The starting design is a 126-residue nanobody that sits against a mostly helical surface of a DUF1507 domain-containing protein from Lactobacillales, meeting it through CDR2 and CDR3. All structures and outcomes here are model predictions, not experimental measurements. Numbering runs sequentially along each chain rather than following an antibody scheme.

Target: MNDSKTVGVLKKNADNIYQLILRQKEHLCLAQCPAFEEVIDTQLFGLSKQLDFAVQIGKIDEDKSHEILNHLEKALNEVYQESHEIIKKEKLNETTKTTD

Starting nanobody: QVQLQESGGGLVAAGGSLRLSCAASGNTSSINYMGWYRQAPGKERELVASIFSDGITKYADSVKGRFTISRDNAKNTVYLAMASLKPEDTAVYYCAAGLSWLEAIFNPNDLGGGYWGQGTQVTVSS

Predicted structure:
Amino acid sequence: MNDSKTVGVLKKNADNIYQLILRQKEHLCLAQCPAFEEVIDTQLFGLSKQLDFAVQIGKIDEDKSHEILNHLEKALNEVYQESHEIIKKEKLNETTKTTD
Amino acid sequence: QVQLQESGGGLVAAGGSLRLSCAASGNTSSINYMGWYRQAPGKERELVASIFSDGITKYADSVKGRFTISRDNAKNTVYLAMASLKPEDTAVYYCAAGLSWLEAIFNPNDLGGGYWGQGTQVTVSS
Repeated sequence: MNDSKTVGVLKKNADNIYQLILRQKEHLCLAQCPAFEEVIDTQLFGLSKQLDFAVQIGKIDEDKSHEILNHLEKALNEVYQESHEIIKKEKLNETTKTTD
Repeated sequence: QVQLQESGGGLVAAGGSLRLSCAASGNTSSINYMGWYRQAPGKERELVASIFSDGITKYADSVKGRFTISRDNAKNTVYLAMASLKPEDTAVYYCAAGLSWLEAIFNPNDLGGGYWGQGTQVTVSS
């Protein structure tokens, strides 16, 4: 019963970060929103400390903690890769125009 | 509130291919991942492949490189393309849907109250 509440809070916090990442992926505003990276990195760091604590007090297995963080990092890396490609295409187009 | 309907099973010779389909209907807006499990006679049910709402996929080691999971979001349908089939792939294949990617991590065999299809038989003859 107490374990269910602690895990429930961790799940909600992890899912909140996941939903924030998905919103950025849909809108692809990372290149236009330079603060996004800082906000997400701060949120992930906070979650990692919450998970570390929960592991230390025996509320969650360490492998579950790793799986949660790995899933979020994969989702975030997909957003970064998409943003990087957009920025690269914009710079290439800009270079082409200035040489005309 | 979610109904899952599998199709595409059958009998196929070793080395052959099949494509399974699983259509979801009902209140599907809360589904966060879908996947395929299989159960051979006398064996425990095992994960074959799963796909999350963000497109991330997972595969059992025994099927990597041979099976491909995909999703049609417009039709709420998940597909499992099975190639290079072996007699050991013979099993009842179940479609499953989970409410949360976290439930897939915490309760991989139960989905934390997720949904299951009726199953479709795949038989690979030697």

In CDR3, Trp101 lies against the target's Ala14, Tyr18, Ile68, His71 and Leu72 and hydrogen bonds to Asp15. The binder's Leu102, Ile105 and Phe106 also gather around target Ile68, while Glu103 forms a salt bridge with target Lys11. In CDR2, Phe52 rests on target His71, Asp54 hydrogen bonds to target Tyr18, and Ile56 meets target Lys74. Each step is compared with the best design so far, called the reference.

The first step, N32Q in CDR1, comes out ahead in the prediction and becomes the reference. Asn32 only grazes target Tyr18, and Gln32 brushes Asp15 and Gln19 instead. The longer amide may suit this polar patch, though such light contacts are a thin explanation.

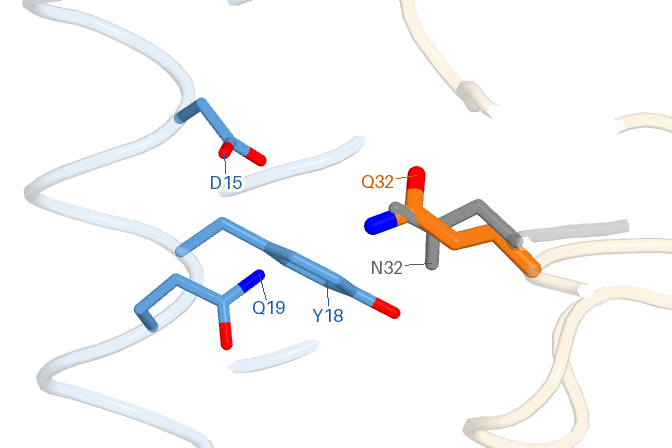
N32Q near target Asp15, Tyr18 and Gln19, with the old side chain gray, the new one orange and target residues blue. Only one of the repeated predictions is pictured each time, with dashes for its possible hydrogen bonds; the description keeps to bonds found in a majority of the models.

With I56R in CDR2, the design is predicted to bind more weakly, so Ile56 stays. In the reference it lies against target His71, Lys74 and Ala75. Arginine trades that packing for a hydrogen bond to His71, and binder Asp54 stops packing against target Tyr18. The new bond apparently does not repay the lost contact.

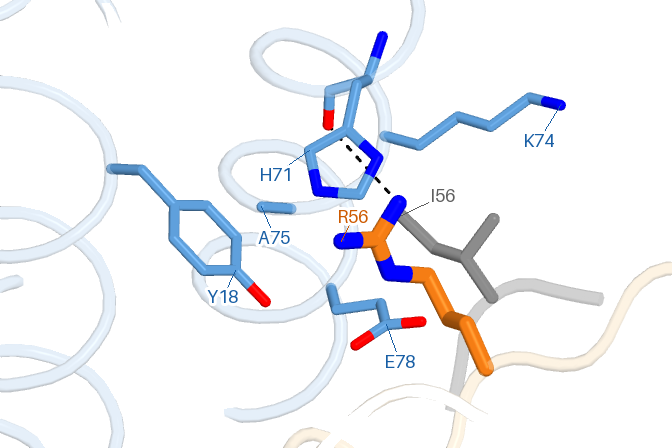
I56R with target His71, Lys74 and Ala75.

Q32R makes the nanobody less likely to bind, by the model, and Gln32 is kept. The light touch on target Asp15 and Gln19 disappears. One might expect arginine to pair with Asp15, but it finds no stable partner: a nearby opposite charge does not guarantee a salt bridge.

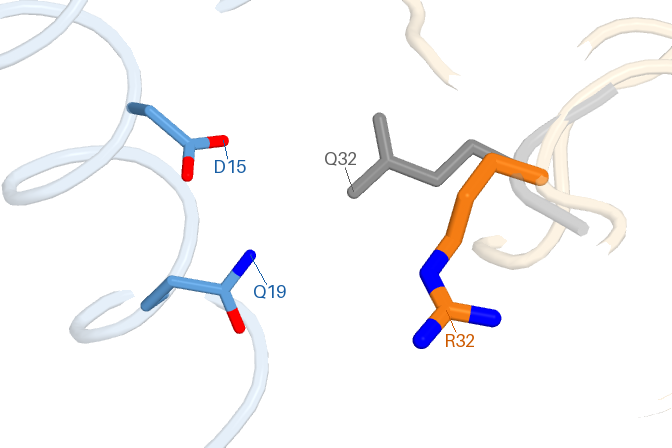
Q32R beside target Asp15 and Gln19.

F52N, in CDR2, falls far behind in the prediction and is dropped. Phe52 lays its ring against target His71, whereas the asparagine variant cannot be placed on the target with confidence. A small polar amide probably cannot replace that broad surface.

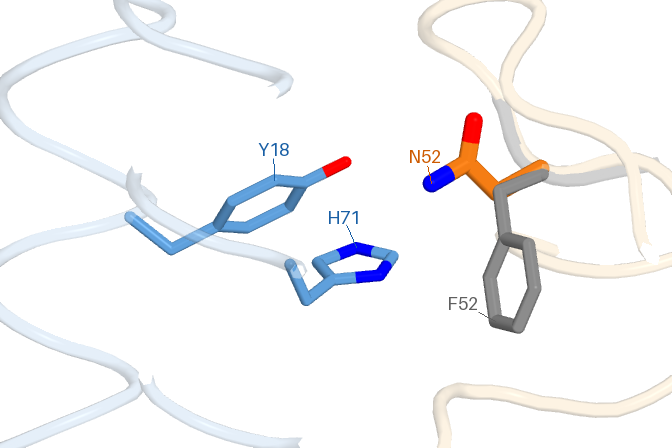
F52N laid onto the reference pose, near target Tyr18 and His71.

F52M leaves predicted binding about the same, and the reference keeps Phe52. Methionine only skims target His71, and binder Asp54 loses its packing against target Tyr18. Set beside asparagine, this suggests that nonpolar bulk matters more here than the ring itself.

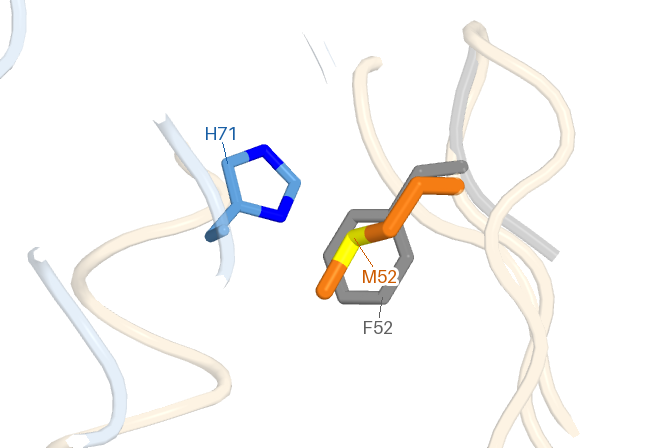
F52M next to target His71.

L99Y in CDR3 gives a design that is more likely to bind, by the model, and the change is carried forward. Neither leucine nor tyrosine holds a contact with the target. The differences appear in CDR2, where Asp54 leaves target Tyr18 to hydrogen bond with His71, and Ile56 picks up target Asn70. Tyrosine may act indirectly, by altering how the loops settle.

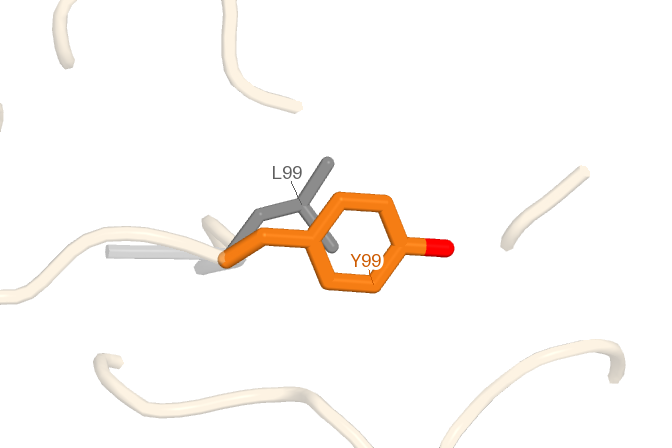
L99Y, with no target residue close enough to draw.

Next door, G98L is predicted to bind more tightly and joins N32Q and L99Y in the reference. Position 98 has no lasting contact with the target before or after, so the contacts do not explain the gain. Replacing a flexible glycine could steady CDR3, but that is conjecture.

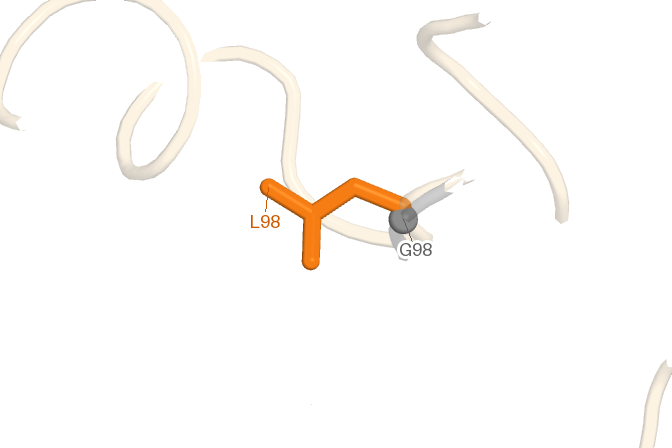
G98L, with no target residue within drawing range.

Further along CDR3, I105G is much less likely to bind, by the model, and is set aside. Ile105 packs against target Lys64, Glu67 and Ile68, and with glycine no reliable pose emerges. Removing the side chain presumably uncovers that patch and may also loosen the loop.

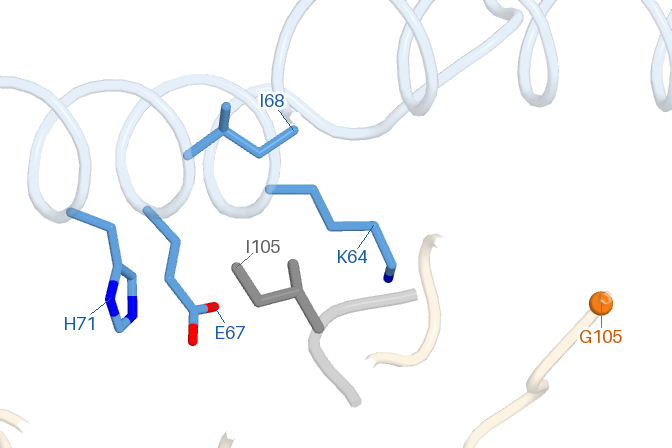
I105G overlaid on the reference pose, with target Lys64, Glu67 and Ile68.

I56T comes out far behind in the prediction, leaving the reference as it is. Ile56 now spans target Asn70, His71 and Lys74, while threonine keeps only Lys74, and binder Asp54 loses its own contact with that lysine. Threonine is branched like isoleucine, but seems too short and polar to cover this stretch of helix.

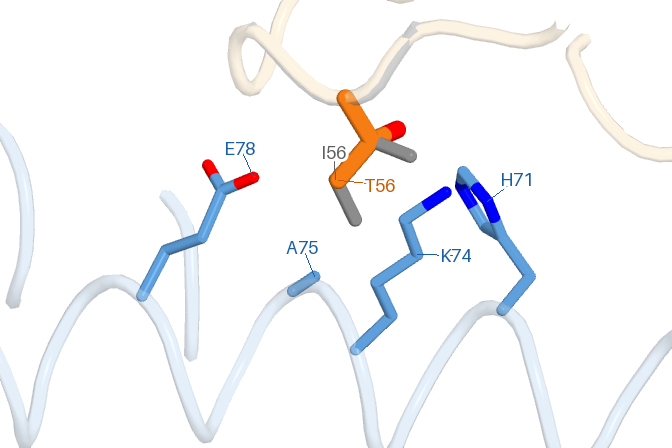
I56T, with the old binder laid onto the new pose, near target His71, Lys74 and Ala75.

Predicted binding is much weaker with F106D, which is not kept. Phe106 nestles among target Val7, Ile60, Ile68, Lys11 and Lys64. Aspartate instead makes a salt bridge with Lys11 and a backbone hydrogen bond with Lys64. CDR2 contacts shift too: Ser53 and Asp54 gain hydrogen bonds to target Tyr18, but Asp54 leaves target Lys74 and Lys58 loses its salt bridge with target Glu67. The new polar links appear to be poor compensation for a ring in a largely nonpolar patch.

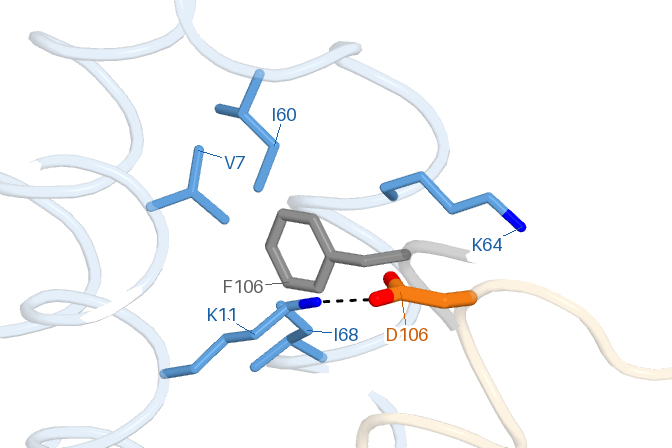
F106D among target Val7, Lys11, Ile60, Lys64 and Ile68.

L102K leaves the nanobody far less likely to bind, by the model, so Leu102 remains. Leucine fits between target Lys11, Ala14, Asp15 and Ile68, and the lysine variant has no dependable placement. Even with Asp15 nearby, burying a positive charge beside Lys11 is probably costly.

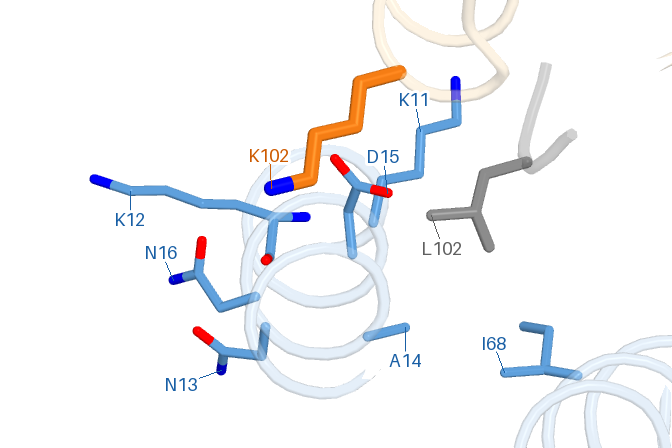
L102K laid onto the reference pose, with target Lys11, Ala14, Asp15 and Ile68.

F106H lands far behind in the prediction and is discarded. Where phenylalanine covers the patch around target Val7, Ile60 and Ile68, histidine leaves the model unsure how the binder sits. Its ring is smaller and more polar, which suggests that being aromatic is not enough.

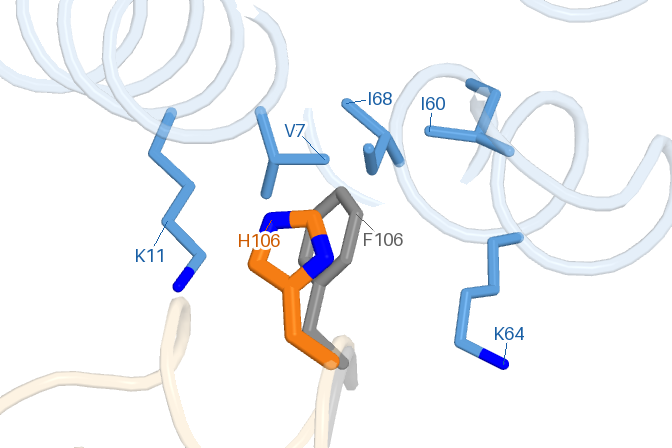
F106H overlaid on the reference pose, near target Val7, Ile60 and Ile68.

The I56Y variant is predicted to bind more weakly, and isoleucine stays. Tyrosine retains target His71 and reaches Glu67, but gives up Asn70 and Lys74. Taken with arginine and threonine, this points to a position suited to a medium-sized aliphatic side chain.

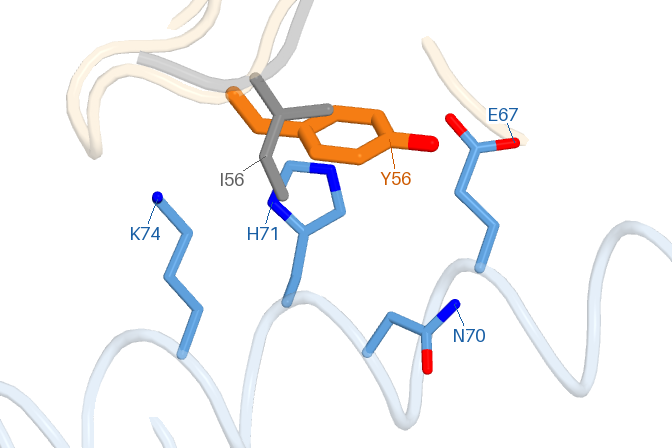
I56Y with target Glu67, Asn70, His71 and Lys74.

S30R in CDR1 comes out roughly level in the prediction and is not adopted. Neither serine nor arginine engages the target consistently, which may be why such a big difference in size and charge is tolerated.

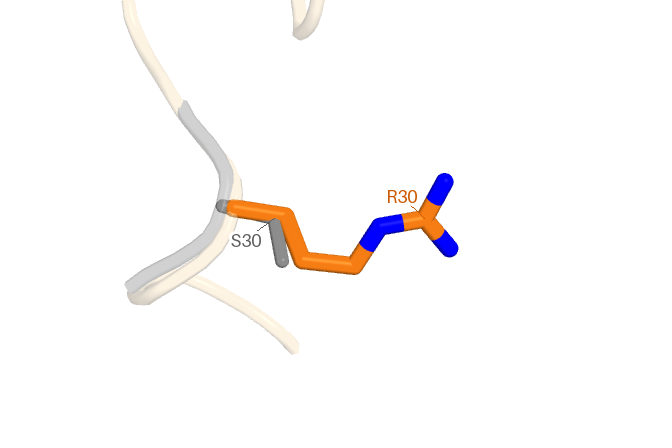
S30R, with no target residue near enough to show.

With I105R, predicted binding weakens sharply, and the reference holds. Isoleucine's packing against target Lys64, Glu67 and Ile68 gives way to an uncertain pose. Arginine could in principle pair with Glu67, but this result and the glycine one both suggest a need for compact nonpolar bulk.

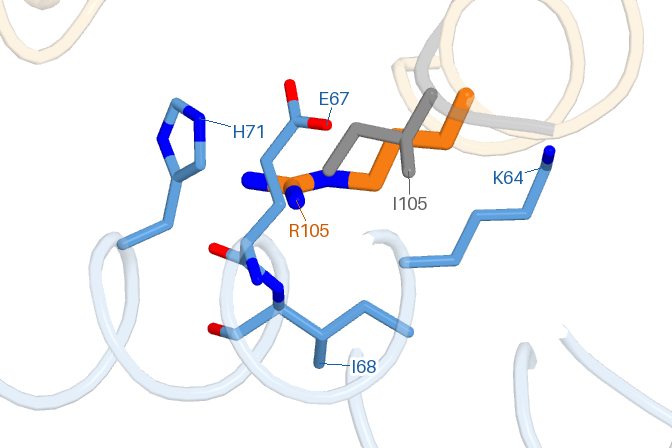
I105R laid onto the reference pose, beside target Lys64, Glu67 and Ile68.

D54W in CDR2 comes out behind in the prediction, so Asp54 is retained. Aspartate hydrogen bonds to target His71 and rests on Lys74. Tryptophan does both and adds packing against Tyr18, His71 and Ala75, while binder Ile105 also reaches His71. These richer contacts do not explain the loss, and they show that more contact need not improve a design.

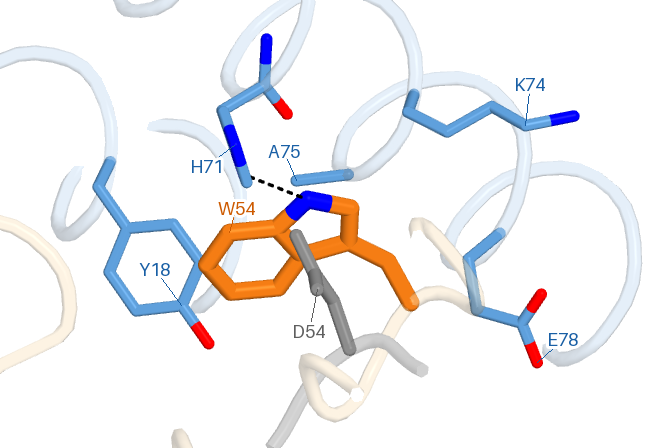
D54W with target Tyr18, His71, Lys74 and Ala75.

F106E is less likely to bind, by the model, and Phe106 stays. Like aspartate, glutamate exchanges the ring's packing for a salt bridge with target Lys11 and a backbone hydrogen bond with Lys64. Binder Ser53 and Asp54 again bond to target Tyr18, while binder Asp54, Lys58 and Trp101 lose packing against target Lys74, Glu67 and Ile68, respectively. The setback is smaller than with aspartate or histidine, perhaps because a longer, flexible chain can hold its polar end clear of the nonpolar patch.

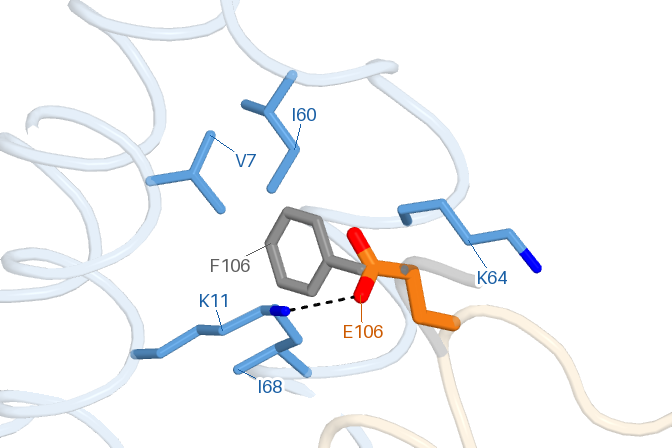
F106E among target Val7, Lys11, Ile60, Lys64 and Ile68.

The best design overall carries N32Q, G98L and L99Y. It comes out far ahead of the start in the prediction, with a confidently modelled interface.

Final nanobody: QVQLQESGGGLVAAGGSLRLSCAASGNTSSIQYMGWYRQAPGKERELVASIFSDGITKYADSVKGRFTISRDNAKNTVYLAMASLKPEDTAVYYCAALYSWLEAIFNPNDLGGGYWGQGTQVTVSS

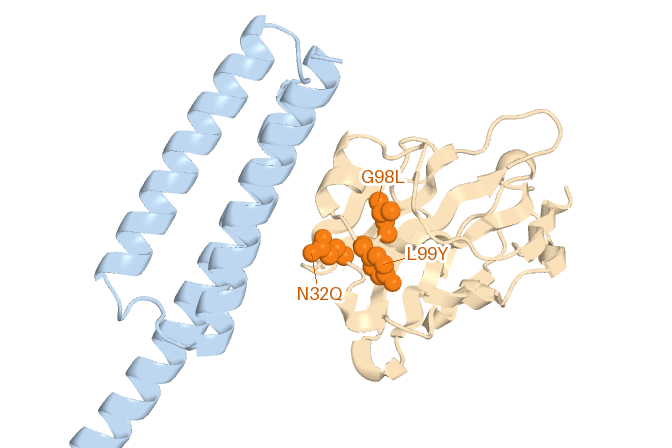
The whole final complex, with the target pale blue, the binder pale orange and the side chains from N32Q, G98L and L99Y as orange spheres.

What the predictions favor against this target is a hydrophobic CDR3 cluster around its Ile68, with aliphatic side chains at binder positions 102 and 105 and a nonpolar ring at 106. Binder Trp101 belongs to that cluster, and Glu103 and Lys58 add salt bridges to target Lys11 and Glu67, though no step tests these three. Along the target helix bearing His71, the model prefers phenylalanine or methionine at binder position 52, aspartate over tryptophan at 54, and isoleucine at 56.

The predicted gains come from outside that core: glutamine at 32 on the rim, and leucine at 98 and tyrosine at 99, which may shape the loop. The changes to avoid are those that strip the packing side chains away or make them polar or charged, even where the target seems to offer a salt bridge.